Client: A tyrosine sits amid this site on the mitochondrial inner membrane protease subunit from Gamasina, near two basic residues and a proline-rich loop.

The target, possibly one domain, is: MVRAVLSLMERLGRAVTRTVVFGLQGVAIGYCIFEYGIQTSHCTGPSMEPTIHDGDIIVIEKISAIRNSFKRDDIVVCRSPSEPDSYLCKRLIGLPGDILTSPDIGSQEVPRGRVWLQGDNYNNSHDSKDFGPVPMGLLKGRAIFKLNTWEILR

The starting minibinder is: MEVRDDDPDDERDLILLLEYYKEQIRELERSGGGNEEERRRYERRMREVRRMLRRRRRRKRRRRQ

Modelled complex:
């Protein structure tokens, strides 16, 4: 009886220790994902109107950039090819292999490793119509939410 | 649209931009070269990015010293 109680107490002690360690590991991992997985940013400029207006605060998830899993129609944040010390926010219109056709650009095929970006405000946006398809490595994240209006970005 | 500029991938991004500008100049030359102002714009951007890279690398050396 005494040996059985001591053995049970030792097993309970190990179980509690494992649970606490896994819990702390989970909290630490969660903190790292939160610190490196999402970001907020203040948007300027009219290029994404009516989807995003000047002064809007957006939430950006960075997991899509880490996993390289962007999809058509995602709103992406990208290092600007025109202004190398700044970032821009545009809609991903073309993935590698897509053929884009319009009166303004004719027929364009998106090269491997590149994406085609356009602003939602078509006639007032400096984007791939002007600087061409952008290297995928310059994409930093996907805009998913507007904080100031509490709207999901599509 | 601006985000924080202390991105840890900053040097990698600048290298990607240089490769992109070179390819764009190459495409302009291939298409008949009537766009000298656009070519000069890309060359200016390349010089700017090279300056940014040198500045970035100097700061890294100072931190290690």
């Amino acid at each position: 009886m005494v040996r059985a109680v001591l053995s049970l107490m030792e097993r309970l002690g190990r179980a509690v220790t494992r649970t606490v360690v896994f819990g702390l590991q989970g909290v630490a991992i969660g903190y790292c994902i939160f610190e490196y997985g999402i970001q907020t940013s203040h948007c300027t400029g009219p290029s994404m109107e009516p989807t995003i207006h000047d002064g809007d605060i957006i939430v950006i998830e960075k997991i899509s950039a880490i996993r390289n899993s962007f999809k058509r129609d995602d709103i992406v944040v990208c290092r600007s090819p025109s202004e190398p010390d700044s970032y821009l926010c545009k809609r991903l219109i073309g993935l590698p292999g897509d053929i884009l056709t319009s009166p303004d650009i004719g027929s364009q095929e998106v090269p491997r490793g590149r994406v085609w970006l356009q602003g939602d405000n078509y006639n007032n946006s400096h984007d791939s119509k002007d600087f061409g398809p952008v290297p995928m490595g310059l994409l930093k994240g996907r805009a998913i939410f507007k904080l100031n209006t509490w709207e999901i970005l599509r | 649209m601006e985000v924080r500029d202390d991105d840890p991938d900053d040097e990698r991004d600048l290298i990607l931009l240089l490769e992109y500008y070179k390819e764009q100049i190459r495409e302009l030359e291939r298409s008949g070269g009537g766009n000298e102002e656009e070519r000069r714009r890309y060359e200016r951007r390349m010089r700017e990015v090279r300056r940014m890279l040198r500045r970035r690398r100097r700061r890294k050396r100072r931190r290690r010293q």

Consultant: All structures and binding effects here are computed, with no experimental confirmation. Substitutions are in the binder; abbreviated residues, like that tyrosine, Tyr87, are the target's unless stated otherwise.

Client: Rate glutamate 2 to histidine, valine 3 to methionine and aspartate 13 to glutamate: helps, hurts or neutral? On the binder's strand, position 2 grazes the target and 3 touches Tyr87; on its first helix, 13 pairs with Arg79 and Lys140.

Consultant: Helps, by prediction, making this mutant the current lead. The methionine adds Gln39 and Lys140, while glutamate keeps both salt bridges and hydrogen-bonds to Tyr87. Longer reach may help at either position.

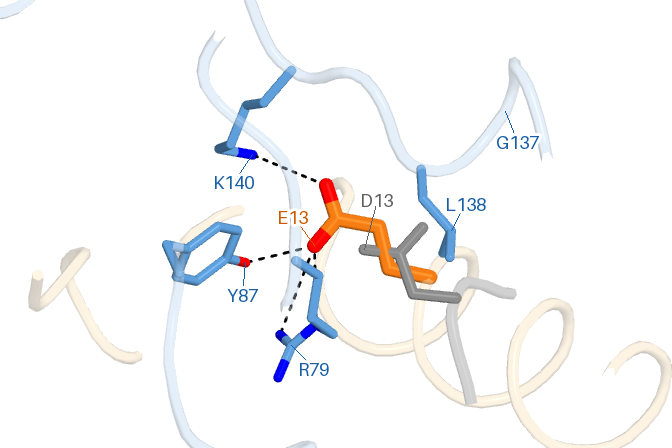
Aspartate 13 to glutamate near Arg79, Tyr87 and Lys140, with the old side chain gray, the new orange and target residues blue. These views use one predicted model apiece and draw its polar contacts as dashes; the text goes by what most predictions agree on, which may be fewer bonds.

Client: Can I safely order arginine 12 to leucine, glutamate 13 to lysine and tyrosine 20 to asparagine? Positions 12 and 20 hydrogen-bond to the backbones of Gly137 and Phe131; 13 bridges the basic pair.

Consultant: No, predicted binding drops. Those bonds and bridges vanish, though asparagine bonds to Arg114. Lysine probably suits this positive patch poorly.

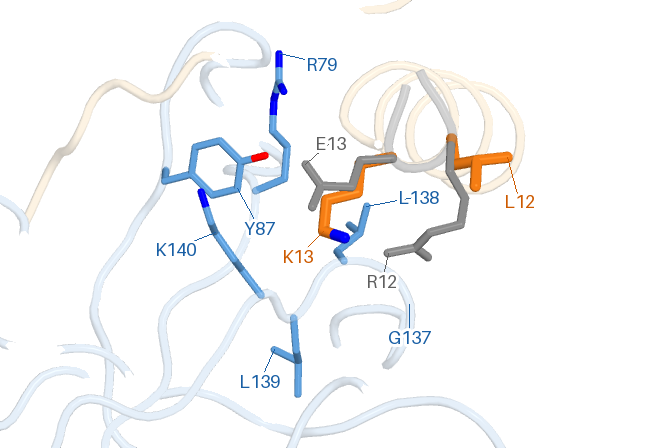
Glutamate 13 to lysine and arginine 12 to leucine, near Arg79, Gly137 and Lys140.

Client: Evaluate methionine 1 to isoleucine, aspartate 7 to tyrosine and glutamate 48 to valine. The originals meet Ile60, Lys140 and Pro84, respectively.

Consultant: No discernible effect on modelled affinity. The pose shifts, with isoleucine against Met48 and tyrosine against Tyr87. New packing may offset lost salt bridges to Lys140.

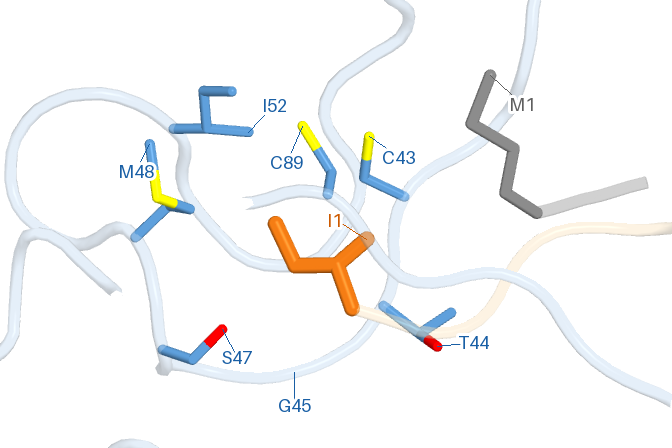
Methionine 1 to isoleucine near Cys43 and Met48, with the old binder overlaid on the new pose.

Client: Would methionine 3 to glutamate, aspartate 10 to threonine and tyrosine 20 to proline tighten or loosen the grip? Their respective partners include Tyr87, Arg79 and Arg114.

Consultant: Loosen it, the models suggest. Glutamate trades packing for an Arg79 salt bridge, threonine only hydrogen-bonds there, and proline retains just Pro135. Proline may also distort the helix.

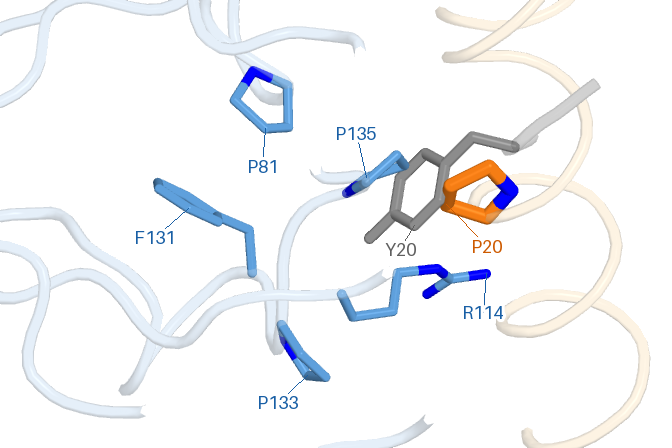
Tyrosine 20 to proline near Arg114, Phe131 and Pro135.

Client: How do arginine 12 to glutamate, glutamate 13 to aspartate and tyrosine 20 to phenylalanine change binding? The originals bond to Gly137, the basic pair and Phe131.

Consultant: They leave predicted binding as is. Hydrogen bonds to Gly137, Tyr87 and Phe131 go, but the salt bridges and ring packing survive and apparently suffice.

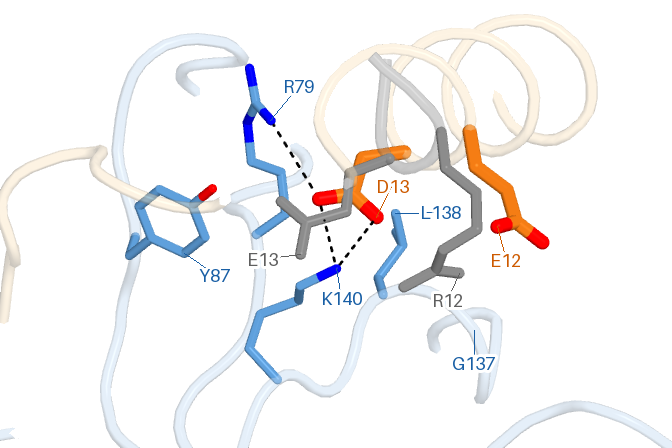
Glutamate 13 to aspartate and arginine 12 to glutamate, near Arg79, Gly137 and Lys140.

Client: Briefly: methionine 1 to glycine, aspartate 7 to glutamine and glutamate 13 to glutamine? The methionine touches Ile60 and Val77; both acids pair with Lys140.

Consultant: Little effect is expected. Positions 1 and 7 largely disengage, while 13 hydrogen-bonds to Arg79 and the Gly137 and Leu138 backbones, perhaps compensating for its lost charge.

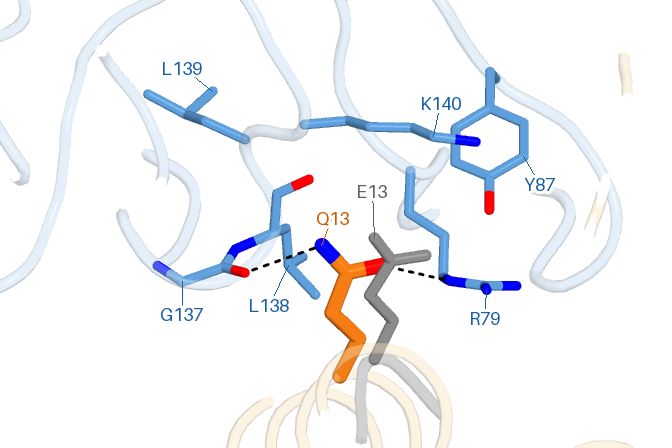
Glutamate 13 to glutamine near Arg79, Gly137 and Leu138.

Client: Rate glutamate 48 to asparagine with methionine 52 to threonine. Both lean on Pro84 from the second helix.

Consultant: Hurts badly, by prediction. Both leave Pro84, and threonine's hydrogen bond to Asp85 seems a poor replacement for covering that nonpolar ring.

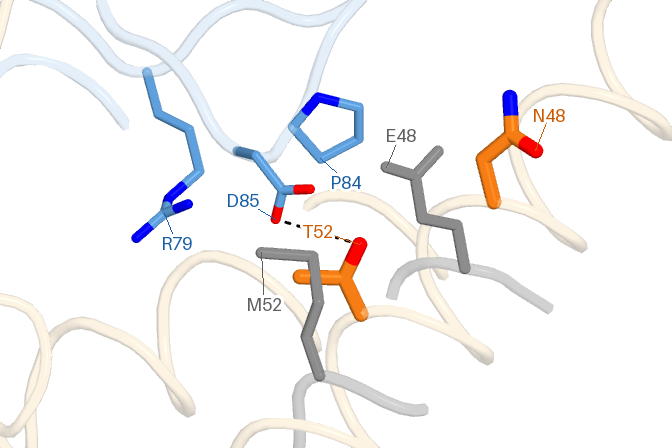
Methionine 52 to threonine and glutamate 48 to asparagine, near Pro84 and Asp85.

Client: Can I order aspartate 5 to phenylalanine and arginine 41 to methionine without losing binding? Neither the loop aspartate nor the helical arginine has a steady target contact.

Consultant: Yes, binding is expected to improve, and this becomes the current lead. Phenylalanine nestles among Gln39, Ile60, Lys62, Val77, Tyr87 and Lys140, while the binder's Met1 moves to Cys43 and Met48. Position 41 still makes no contact, so filling that partly hydrophobic pocket is the likelier cause.

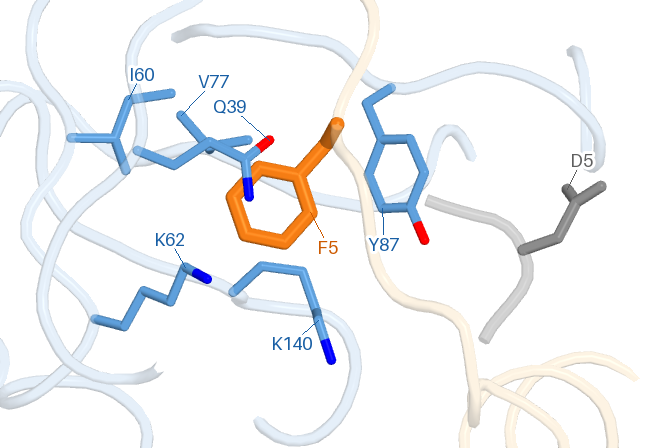
Aspartate 5 to phenylalanine near Ile60, Val77 and Tyr87, with the old binder overlaid on the new pose.

Client: Evaluate tyrosine 20 to phenylalanine with methionine 52 to glutamate. The tyrosine lies against Pro81, Arg114 and Pro135, the methionine against Pro84.

Consultant: Computed affinity decreases. Phenylalanine keeps the packing without the Phe131 bond, but glutamate disengages. Uncovering Pro84 is the likelier cost, since this phenylalanine appears in an earlier neutral mutant.

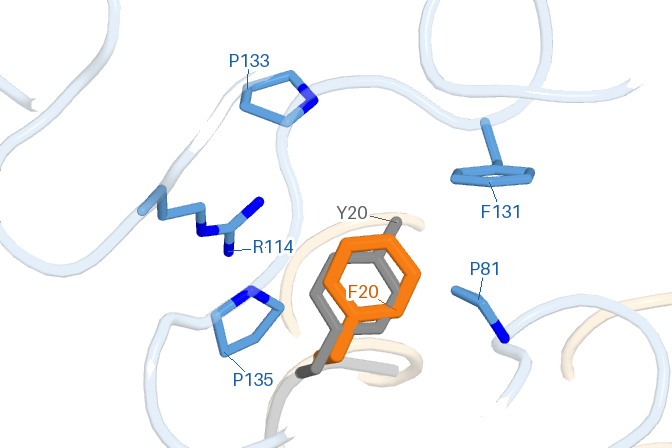
Tyrosine 20 to phenylalanine near Pro81, Arg114 and Pro135.

Client: Would glutamine 24 to asparagine with methionine 52 to glutamate tighten or loosen things? The glutamine grazes Arg114; the methionine covers Pro84.

Consultant: Loosen the modelled grip greatly. Asparagine loses contact, and glutamate sits near Asp85, probably adding repulsion to lost packing.

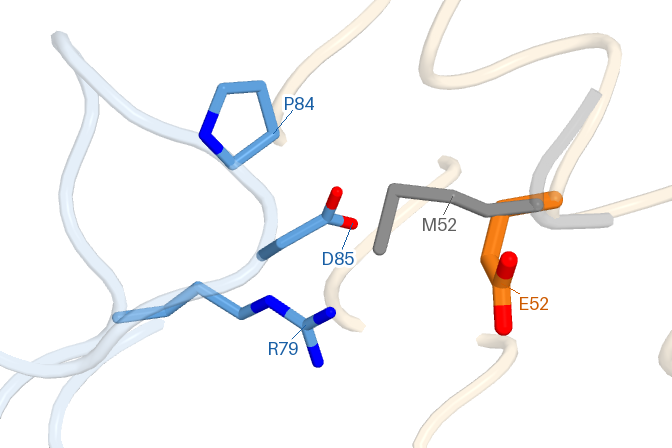
Methionine 52 to glutamate near Pro84 and Asp85.

Client: Explain how aspartate 7 to glutamate and methionine 52 to glutamine change binding. They start on Lys140 and Pro84.

Consultant: They sharply erode predicted binding. The Lys140 salt bridge persists, while glutamine leaves Pro84 to hydrogen-bond with Arg79 and Asp85. Even an uncharged polar group seems unable to replace methionine.

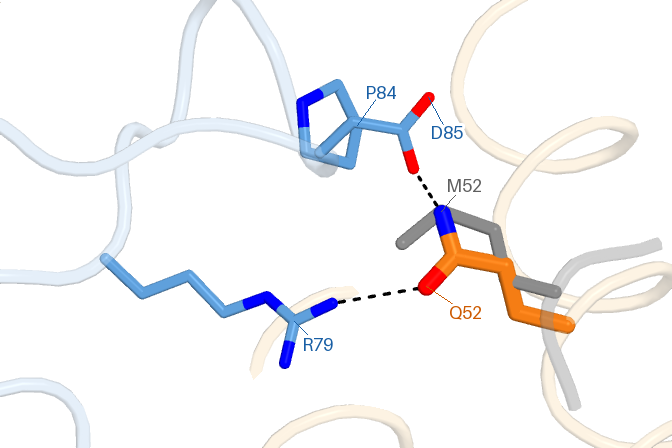
Methionine 52 to glutamine near Arg79, Pro84 and Asp85.

Client: Briefly: aspartate 6 to tyrosine, glutamine 24 to methionine and arginine 45 to valine? Position 6's backbone bonds to Gln39, 24 brushes Arg114, and 45 bonds to Ser82's backbone.

Consultant: They impair modelled binding. Positions 6 and 24 keep their contacts. Valine touches Ser82 and Pro84, but its side chain cannot hydrogen-bond, a plausible cost.

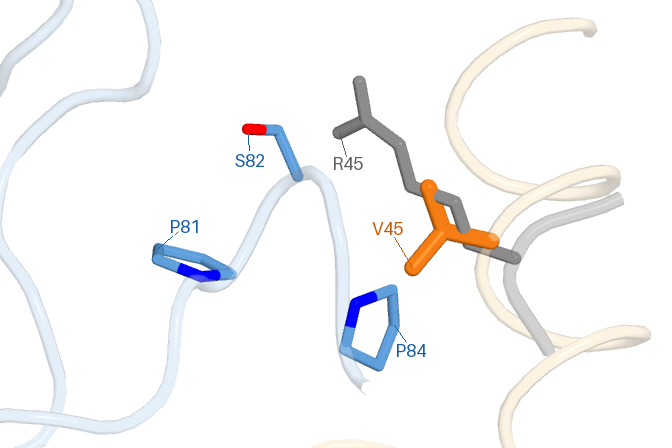
Arginine 45 to valine near Pro81, Ser82 and Pro84.

Client: Rate arginine 4 to asparagine with tyrosine 20 to histidine. The arginine's backbone bonds to Ser41; the tyrosine contacts Pro81, Arg114 and Pro135.

Consultant: Neutral, by prediction. Asparagine adds hydrogen bonds to Ser41 and His42, and histidine to Arg114 and Pro133. These may merely balance reduced ring packing.

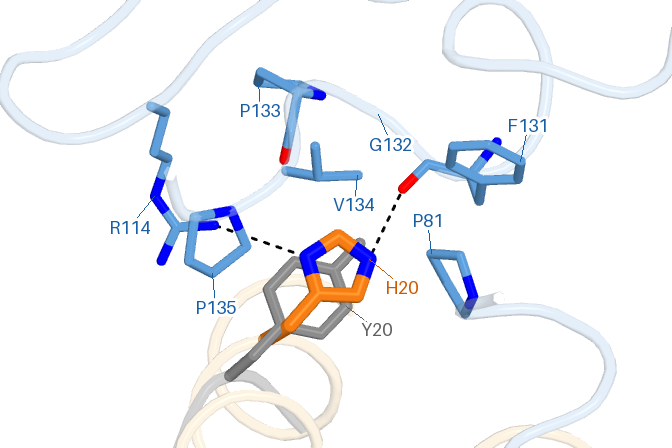
Tyrosine 20 to histidine near Arg114, Phe131 and Pro133.

Client: Is it safe to order arginine 4 to histidine with valine 49 to methionine? Their partners are Ser41 and Pro84.

Consultant: No, predicted binding falls. Both keep their partners, but the binder's Leu17 and Tyr21 lose Pro84. Crowding by methionine is possible, though the contacts don't settle it.

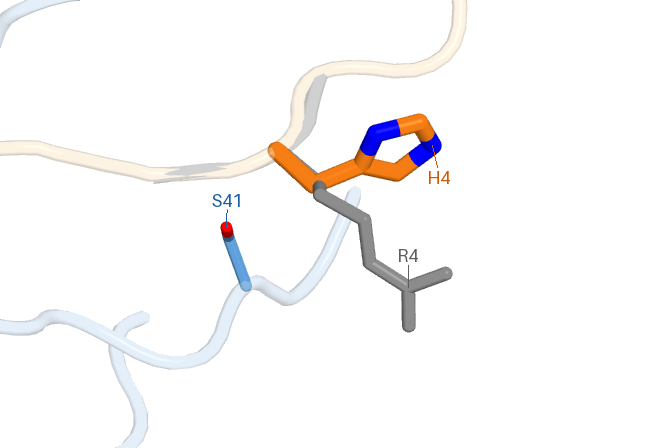
Arginine 4 to histidine beside Ser41.

Client: Evaluate leucine 14 to phenylalanine with tyrosine 20 to phenylalanine. On the first helix, the leucine rests against Arg79 and the tyrosine bonds to Phe131.

Consultant: Predicted affinity increases, making this the current lead. Position 20 loses that bond but keeps its packing, and the ring at 14 may offer Arg79 a broader surface. Neither substitution is tested alone.

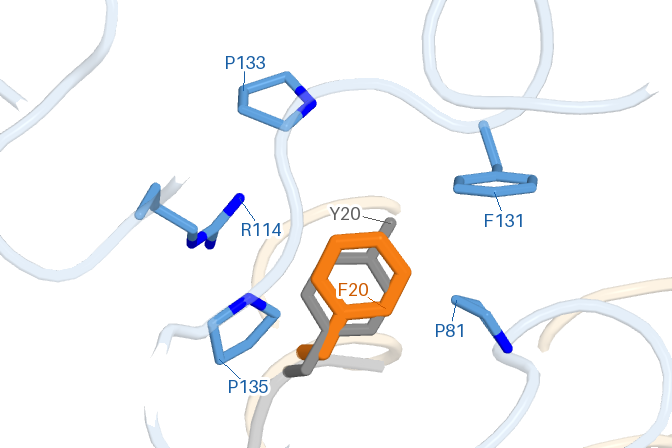
Tyrosine 20 to phenylalanine beside Arg114, Phe131 and Pro135.

Client: Would phenylalanine 5 to tyrosine with leucine 17 to methionine tighten or loosen the grip? One occupies the Ile60 pocket; the other touches Arg79, Pro81, Pro84 and Leu138.

Consultant: Loosen it greatly, in the models. Tyrosine loses Lys62 and bonds to Lys140's backbone, methionine keeps the same partners, and the binder's Glu13 leaves Tyr87. These modest changes hardly explain the drop; hydroxyl burial or methionine's flexibility might contribute.

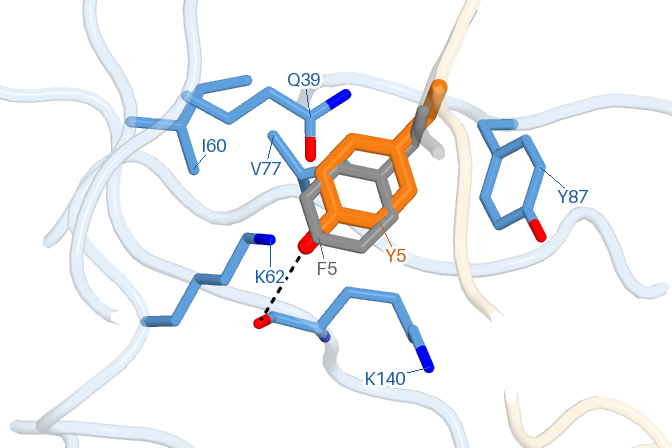
Phenylalanine 5 to tyrosine near Ile60, Tyr87 and Lys140.

Client: How do histidine 2 to threonine and arginine 4 to asparagine change binding? Their backbones bond to Thr44 and Ser41.

Consultant: They leave computed binding about the same. Both retain backbone bonds, which probably explains the tolerance for different side chains.

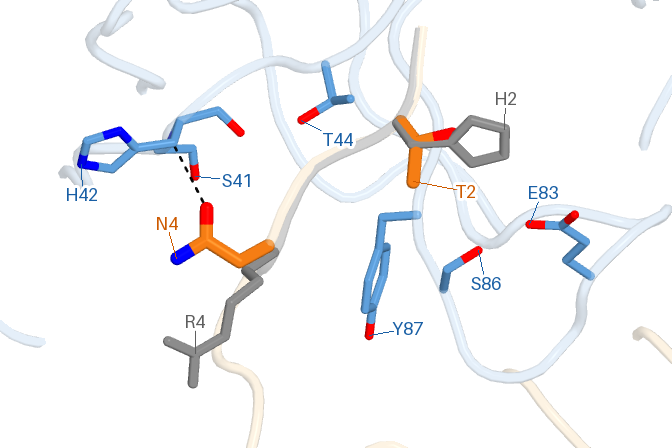
Histidine 2 to threonine and arginine 4 to asparagine, near Ser41, His42 and Thr44.

Client: Briefly: leucine 17 to valine, glutamine 24 to phenylalanine and arginine 45 to threonine? The leucine meets Pro81 and Pro84, the glutamine skims Arg114, and the arginine bonds to the Pro81 and Ser82 backbones.

Consultant: They severely impair predicted binding. No reliable placement emerges, so contacts cannot explain it. Shortening two side chains facing the target's loop may be responsible.

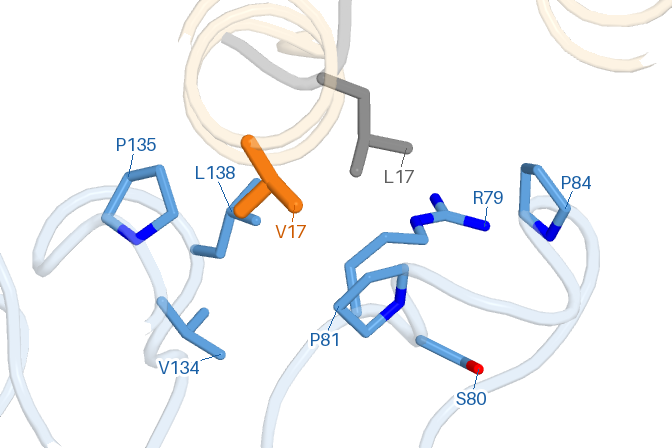
Leucine 17 to valine near Pro81, Pro84 and Leu138, with the mutant overlaid on the earlier pose.

Client: Which design comes out best overall?

Consultant: The current lead, predicted to bind far better than the start, with a confidently modelled interface: MHMRFDDPDDEREFILLLEFYKEQIRELERSGGGNEEERRMYERRMREVRRMLRRRRRRKRRRRQ

This binder carries forward His2, Met3, Phe5, Glu13, Phe14, Phe20 and Met41.

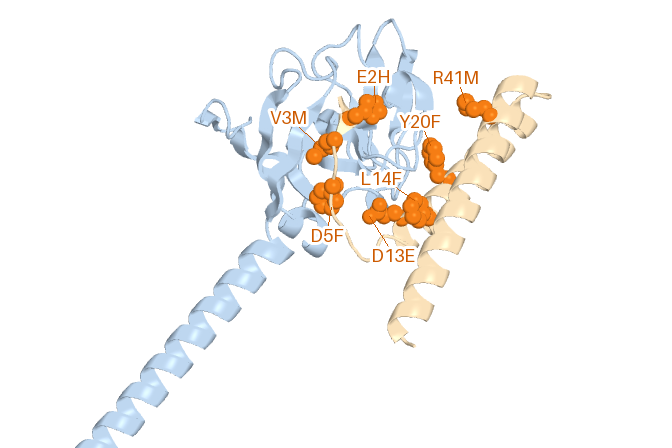
The final complex, with the target pale blue, the binder pale orange and substituted side chains as orange spheres.

Client: What does this target want from a binder?

Consultant: The predictions favor hydrophobic packing around an acidic center. That means methionine at binder position 3 and phenylalanine at 5 against Ile60, Val77 and Tyr87, with an acid at 13 between Arg79 and Lys140, though glutamine appears tolerated. They also favor aromatic rings at 14 and 20 and, around the Pro84 loop, leucine at 17, arginine at 45, valine at 49 and methionine at 52.

They argue most consistently against polar residues at 52, and more tentatively against lysine at 13, proline at 20 and tyrosine at 5. Every mutant combines substitutions, so each preference remains an inference.